A binder for this oxidoreductase from Coriobacteriia faces a chemically mixed site, where acidic and basic side chains lie among glycines and hydrophobic groups across helices, strands and loops. Covering such a surface displaces water, so the binder, here a nanobody, has to match its shape while finding partners for the polar groups it buries.

Target sequence: MGYLGILVDVDYCTGCEACVLACQQEHGYTEREFGLKITKLGPLHIDEAKKDYQYDFIPQFTKWCDLCEERVGKGKQPTCVQHCQAQCLDWGRVEDLAKKVDREKQMIVAVKQA

Starting nanobody: QVQLQESGGGLVQAGGSLRLSCAASGRTDSIIPMGWFRQAPGTEREFVAAIIWFTLNTYYADSVKGRFTISIDKAKNTVYLQMNSLKPEDTAVYYCAALAVTETGPPEWYWGQGTQVTVSS

A model of the two together, with the target as the first chain:
Amino acid sequence: MGYLGILVDVDYCTGCEACVLACQQEHGYTEREFGLKITKLGPLHIDEAKKDYQYDFIPQFTKWCDLCEERVGKGKQPTCVQHCQAQCLDWGRVEDLAKKVDREKQMIVAVKQA
Amino acid sequence: QVQLQESGGGLVQAGGSLRLSCAASGRTDSIIPMGWFRQAPGTEREFVAAIIWFTLNTYYADSVKGRFTISIDKAKNTVYLQMNSLKPEDTAVYYCAALAVTETGPPEWYWGQGTQVTVSS
């Protein structure tokens, strides 16, 4: 027994929020409801002498997310995955997504039991 | 990595019934939804019905709601489409489809070879 989820590549996220808007339109959410939300981390001054900073936009998923069950059942992929302009989102079984992790700041969120 | 075999198509008069079957083999533990699409000559392939492997929730195209029922026998890795009150507009090649996880990319759709359903007036 395992989970279905989403792999997020934080390094590639630009914070454009196309995924947030696509999710709201797909589910008929109000402007106050989000299947996911973009949070900002930083700027963090890791090493000022080396001008090493961290400034990330991080997609975070809420309890409203159902991994687009109806959309997927009708032959499409989750709308946030389809509409991510940076292509920083992937989806599938958590076990399989873990095999794809190949660098720092990749994140996996378990969304629903499979 | 998933192989699908349809059966049960044929010729039927309008108002009649048919039951399609789709047996899945191979890496069946990777299936997310499974269902049916159809294509009439000169048209694009269209969604008919799906069942979600893990929740058993079902979804239907508006054109078939109330007439078609999708069901599953997980022990046999087989999905069924019961088609009632058939209309000439239902005439098409019906394809079984499964969305399954891949090792290297996003989940992909796998397709059967299709079974012909013909509904005569």

Residues are numbered sequentially along each chain, without an antibody numbering scheme. All structures and binding effects here come from computer prediction, and none is measured. Each candidate changes the nanobody and is compared with the incumbent, the best design so far.

Problem: In the binder's CDR3 loop, Pro107 rests against the target's Trp91 and Gly92. What does tyrosine in place of Pro107 do?

Solution: The predicted effect is positive, and this becomes the incumbent. Tyrosine keeps the Gly92 contact and hydrogen-bonds to the target's Asp96 and Arg93 backbone, while the binder's Asp29 gains a salt bridge to Arg93. These polar links probably outweigh the packing lost.

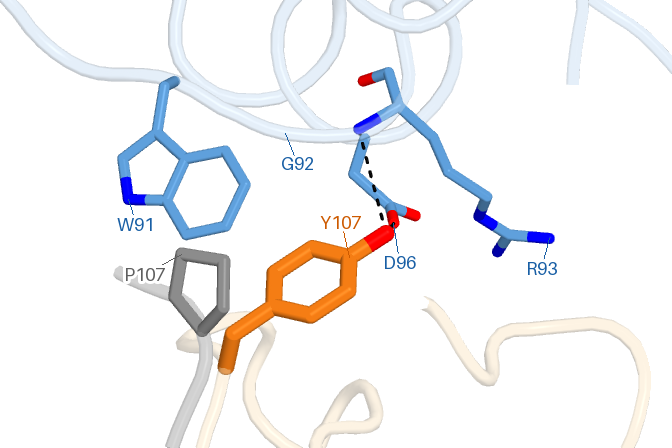
Tyrosine in place of Pro107 near Trp91, Gly92, Arg93 and Asp96, with the old side chain gray, the new one orange and target residues blue. Each close-up shows one of several predicted models, with close polar atoms joined by dashes; the discussion ignores those that don't recur across predictions.

Problem: Tyr59, in CDR2, hydrogen-bonds to the target's Glu69 and lies against both it and Glu70. How does methionine in place of Tyr59 fare?

Solution: Predicted affinity is far lower, and no reliable binding arrangement emerges. Methionine has neither ring nor hydroxyl, and both may matter here.

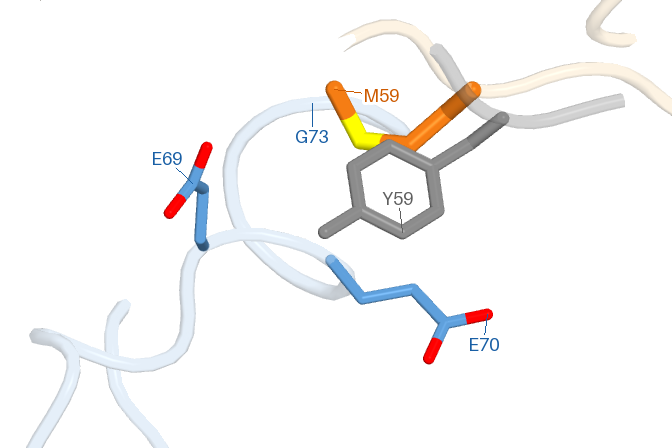
Methionine in place of Tyr59, near the target's Glu69, Glu70 and Gly73.

Problem: The binder's Asp29 pairs with the target's Arg93, Asn57 and Tyr59 bond to Glu69, and Val101 grazes Arg93 and Asp96. What follows from asparagine in place of Asp29, glycine in place of Asn57, proline in place of Tyr59 and threonine in place of Val101?

Solution: The set is predicted to destabilize the complex severely, leaving its geometry uncertain. Removing partners of Glu69 is a plausible cause, though no single change can be blamed.

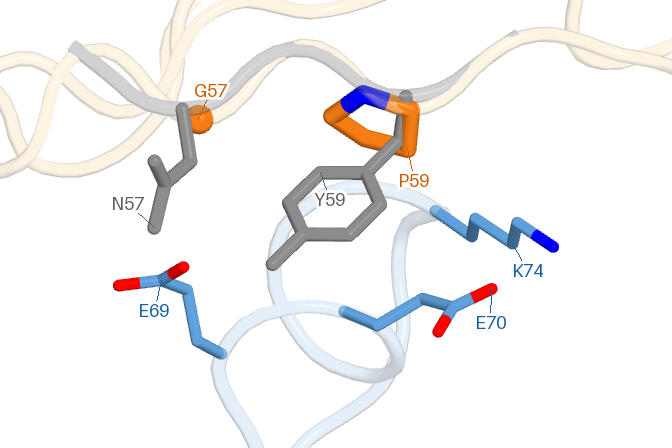
Proline in place of Tyr59 and glycine in place of Asn57, laid onto the earlier pose near the target's Glu69, Glu70 and Lys74.

Problem: Thr55, in CDR2, touches and hydrogen-bonds to the target's Glu69. What about serine in place of Thr55?

Solution: Predicted affinity is about the same, and threonine stays. Serine keeps the bond without the packing, suggesting that the methyl group adds little.

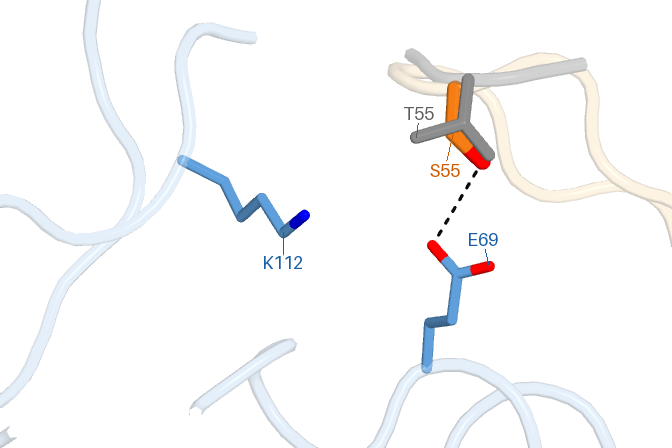
Serine in place of Thr55, near the target's Glu69 and Lys112.

Problem: The binder's Tyr107 covers the target's Gly92 and bonds to Arg93 and Asp96. What happens with glutamine in place of Tyr107?

Solution: Predicted affinity decreases sharply, with no dependable placement of the binder. Glutamine can hydrogen-bond, but may be too flexible to sit here as the tyrosine and proline rings do.

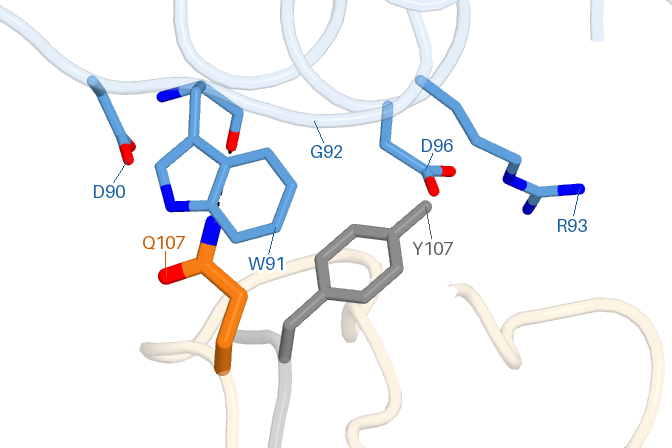
Glutamine in place of Tyr107, near the target's Asp90, Trp91, Gly92, Arg93 and Asp96.

Problem: The binder's Phe54 meets the target's Leu4, Lys112 and Ala114, and Leu99 meets Trp91, while Tyr59 and Tyr107 make the bonds described above. What comes of threonine in place of Phe54, aspartate in place of Tyr59, isoleucine in place of Leu99 and phenylalanine in place of Tyr107?

Solution: The predicted effect is strongly negative, and the modelled complex is unreliable. Aspartate may repel the target's glutamates, and phenylalanine lacks tyrosine's hydroxyl, but the contributions cannot be separated.

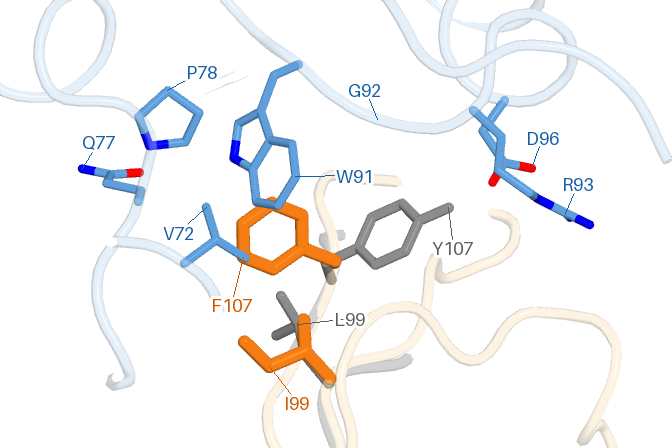
Phenylalanine in place of Tyr107 and isoleucine in place of Leu99, laid onto the earlier pose near the target's Val72, Trp91, Gly92, Arg93 and Asp96.

Problem: Ile52, in CDR2, leans on the target's Glu69. How does tryptophan in place of Ile52 compare?

Solution: Predicted affinity increases, giving a new incumbent. Tryptophan packs against the target's Glu69 and Val72 and hydrogen-bonds to the Glu69 backbone. A broad ring carrying an NH donor seems to suit this helix, although contacts shift elsewhere too: the binder's Phe37 reaches Lys74, and Asp29 loses its salt bridge.

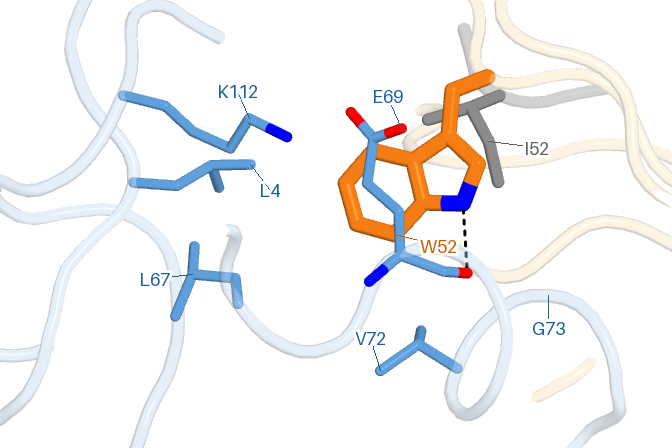
Tryptophan in place of Ile52, with target residues including Glu69, Val72 and Gly73.

Problem: The binder's Tyr59 still sits against the target's Glu69 and Glu70. What does arginine in place of Tyr59 do?

Solution: It is predicted to destabilize the complex greatly, and no trustworthy pose results. Opposite charge alone apparently cannot replace the fit of the ring.

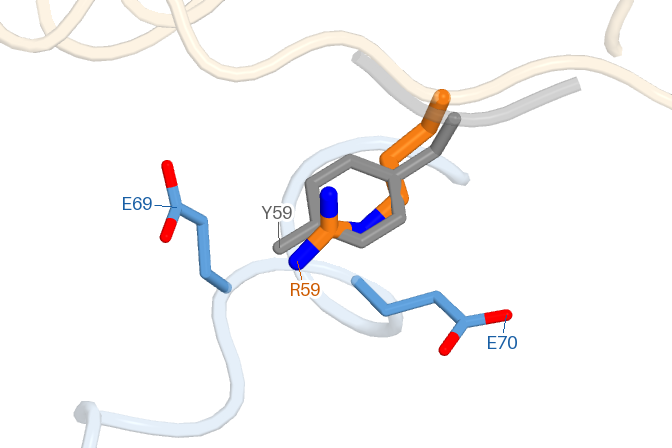
Arginine in place of Tyr59, beside the target's Glu69 and Glu70.

Problem: Phe54, in CDR2, now contacts the target's Met1 and Ala114. What about methionine in place of Phe54?

Solution: Predicted affinity hardly moves, so phenylalanine remains. Methionine reaches the same residues, which suggests that this hydrophobic contact need not be aromatic.

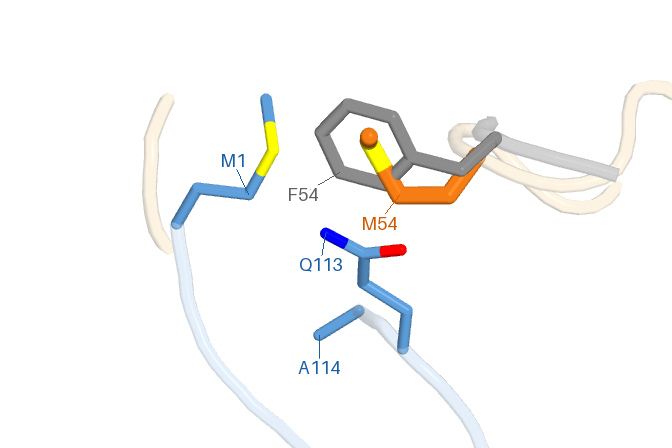
Methionine in place of Phe54, near the target's Met1, Gln113 and Ala114.

Problem: Given the binder's hydrogen bond from Tyr59 to the target's Glu69, how does asparagine in place of Tyr59 fare?

Solution: Predicted affinity is much lower, with the binder's position unresolved. Asparagine is a donor, but probably too short to reproduce tyrosine's bond and packing.

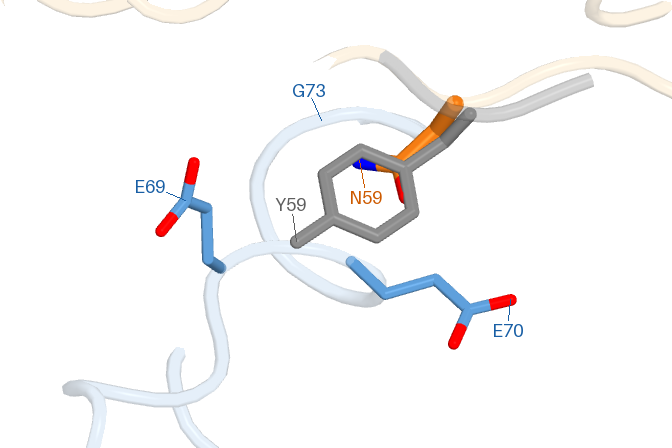
Asparagine in place of Tyr59, near the target's Glu69, Glu70 and Gly73.

Problem: In CDR2, Ala50 touches the target's Gly73, Trp52 and Tyr59 hold Glu69, and Phe54 meets Met1 and Ala114. What follows from tyrosine in place of Ala50, serine in place of Trp52, valine in place of Phe54 and glutamate in place of Tyr59?

Solution: The predicted effect is heavily negative, and no convincing complex forms in the model. Lost packing, crowding and charge repulsion could all contribute.

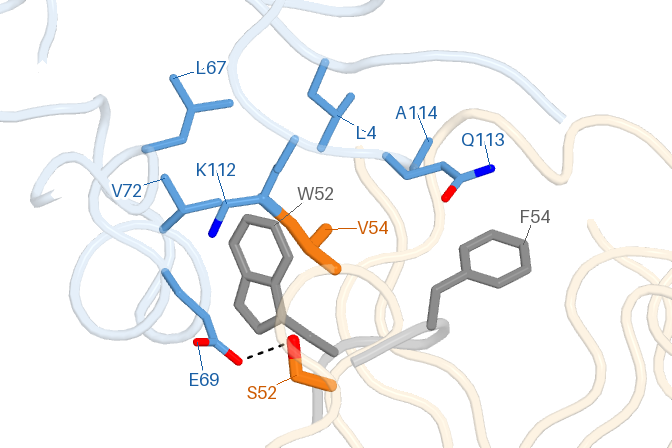
Serine in place of Trp52 and valine in place of Phe54, with target residues including Glu69, Val72 and Ala114.

Problem: The binder's Ala50 lies against the target's Gly73. What does tyrosine in place of Ala50 do alone?

Solution: Predicted affinity decreases steeply, again without a credible pose. Glycine lets the helix approach closely, likely leaving no room for a ring.

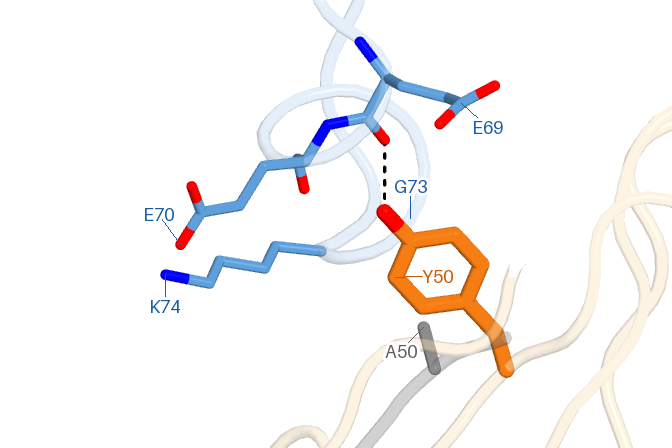
Tyrosine in place of Ala50, near the target's Glu69, Glu70, Gly73 and Lys74.

Problem: Gly105, in CDR3, has no consistent contact with the target. What happens with threonine in place of Gly105?

Solution: Predicted affinity is far higher, and this candidate takes over. Threonine hydrogen-bonds to the target's Asp90 and Lys100, and its backbone also bonds to Lys100. A hydroxyl can both donate and accept, which probably suits this acid and base pair; replacing glycine may also steady the loop.

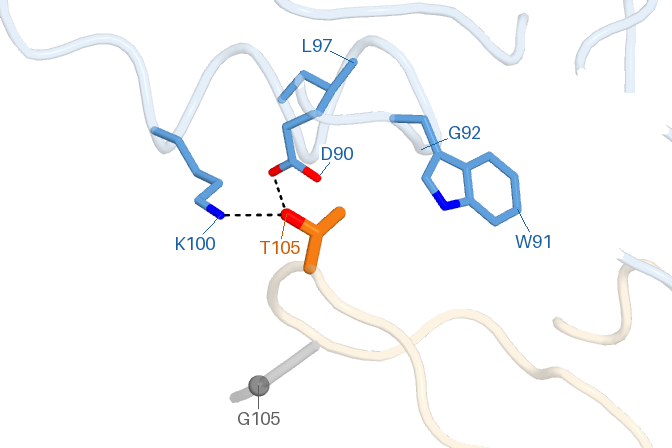
Threonine in place of Gly105, with the old binder laid onto the new pose, near the target's Asp90, Trp91, Leu97 and Lys100.

Problem: The binder's Ala50 still faces the target's Gly73. How does phenylalanine in place of Ala50 compare?

Solution: It is predicted to destabilize the complex substantially. The ring reaches the target's Glu70 and Gly73, but the binder's Phe47 and Thr55 lose packing and Thr105 loses its backbone bond. The bulk seems to push the interface out of alignment.

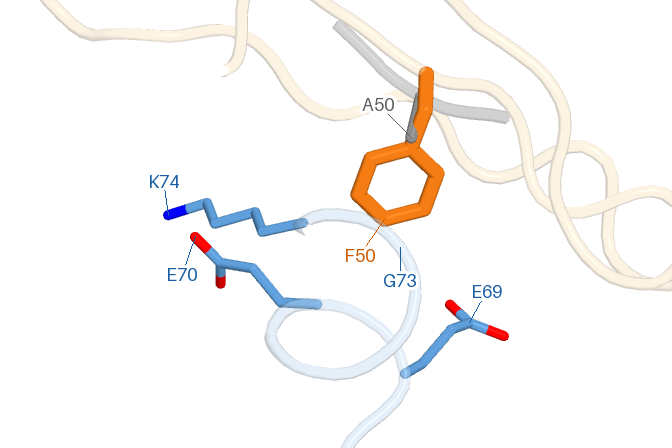
Phenylalanine in place of Ala50, near the target's Glu69, Glu70, Gly73 and Lys74.

Problem: Ile32, in CDR1, touches the target's Leu4; the binder's Ala50 meets Gly73, Thr55 bonds to Glu69, and Tyr107 to Arg93 and Asp96. What comes of leucine in place of Ile32, serine in place of Ala50, arginine in place of Thr55 and proline in place of Tyr107?

Solution: The set is predicted to stabilize the complex and is carried forward. Leucine keeps the Leu4 contact, and serine bonds to the Gly73 backbone. Arginine forms a salt bridge with Glu69, bonds to the target's Gln113 backbone and packs against Ala114 and Lys112, despite the latter's like charge. Proline gives up tyrosine's bonds and rests on Trp91 and Gly92 again. The new polar links may explain the gain, but no change is tested alone.

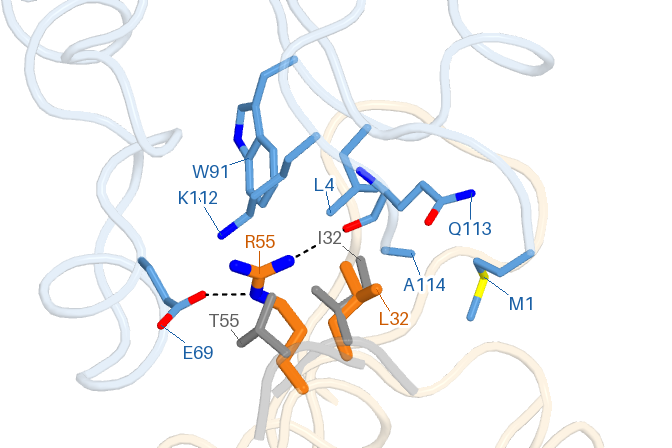
Arginine in place of Thr55 and leucine in place of Ile32, with target residues including Leu4, Glu69, Lys112, Gln113 and Ala114.

Problem: Asn57, in CDR2, touches and bonds to the target's Glu69. What about histidine in place of Asn57?

Solution: The predicted effect is neutral, and asparagine stays. Histidine makes the same contacts, so either donor appears to serve.

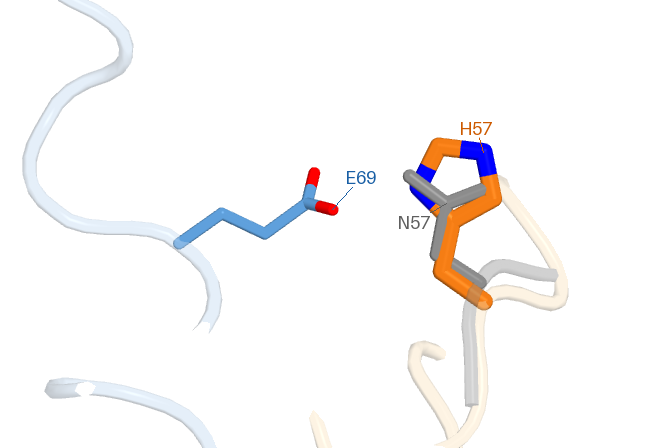
Histidine in place of Asn57, beside the target's Glu69.

Problem: Ile31, in CDR1, only brushes the target's Met1. What does leucine in place of Ile31 do?

Solution: Predicted affinity is essentially unchanged, and the incumbent stands. Leucine is just as peripheral, which likely explains the indifference.

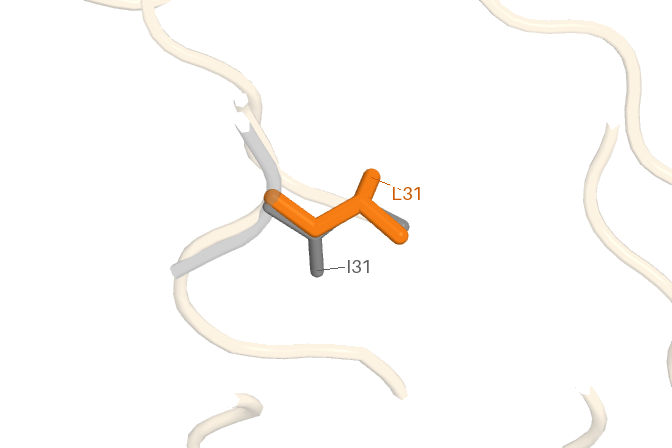
Leucine in place of Ile31, with no target residue close enough to draw.

Problem: The binder's Tyr59 retains its hold on the target's Glu69 and Glu70. How does histidine in place of Tyr59 fare?

Solution: Predicted affinity is lower, so tyrosine stays. Histidine keeps the Glu69 bond and Glu70 contact but no longer packs on Glu69, and the binder's Arg55 loses contacts with Lys112 and Gln113. A smaller ring with a donor seems only a partial substitute.

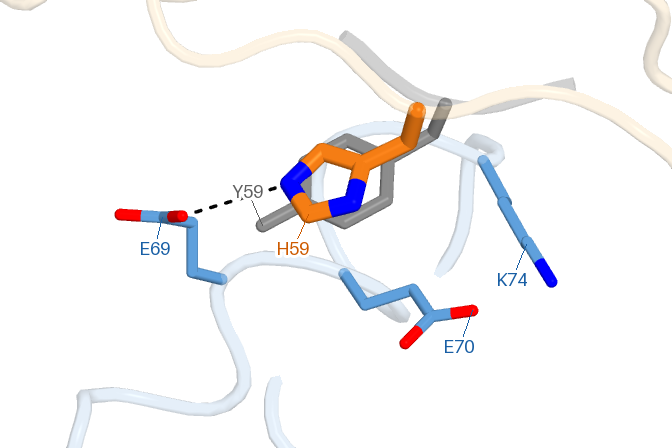
Histidine in place of Tyr59, near the target's Glu69, Glu70 and Lys74.

The best design overall carries Leu32, Ser50, Trp52, Arg55 and Thr105, with position 107 back at proline. Its interface is confidently modelled, and its predicted affinity is far higher than that of the start.

Final nanobody: QVQLQESGGGLVQAGGSLRLSCAASGRTDSILPMGWFRQAPGTEREFVASIWWFRLNTYYADSVKGRFTISIDKAKNTVYLQMNSLKPEDTAVYYCAALAVTETTPPEWYWGQGTQVTVSS

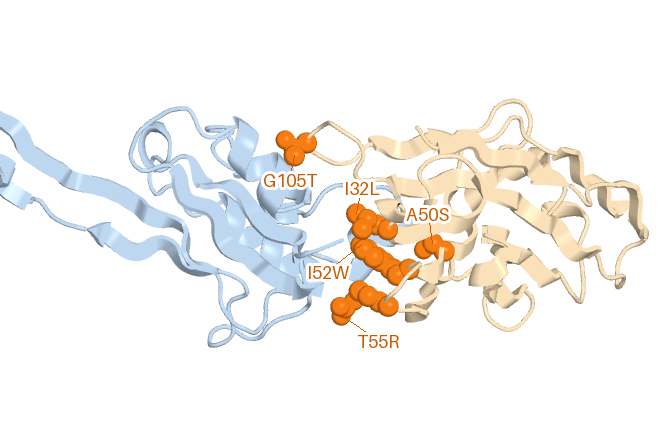
The final complex, with the target pale blue, the binder pale orange and side chains that differ from the start as orange spheres.

The predictions favor surrounding the target's Glu69 with hydrogen-bond donors from CDR2: tyrosine at binder position 59, tryptophan at 52, asparagine or histidine at 57, and, in the best combination, arginine at 55. In CDR3 they favor threonine at 105, linking the target's Asp90 and Lys100, and proline or tyrosine at 107, over Gly92. Hydrophobic contacts complete the modelled interface, with the binder's Leu32 on the target's Leu4, Leu99 on Trp91, and phenylalanine or methionine at 54 near Met1.

Binder position 50 is best kept small, as alanine or serine, against the target's Gly73. The predictions argue against aromatic bulk there, against glutamine at 107, and against every tested replacement of Tyr59, even one whose charge complements the target.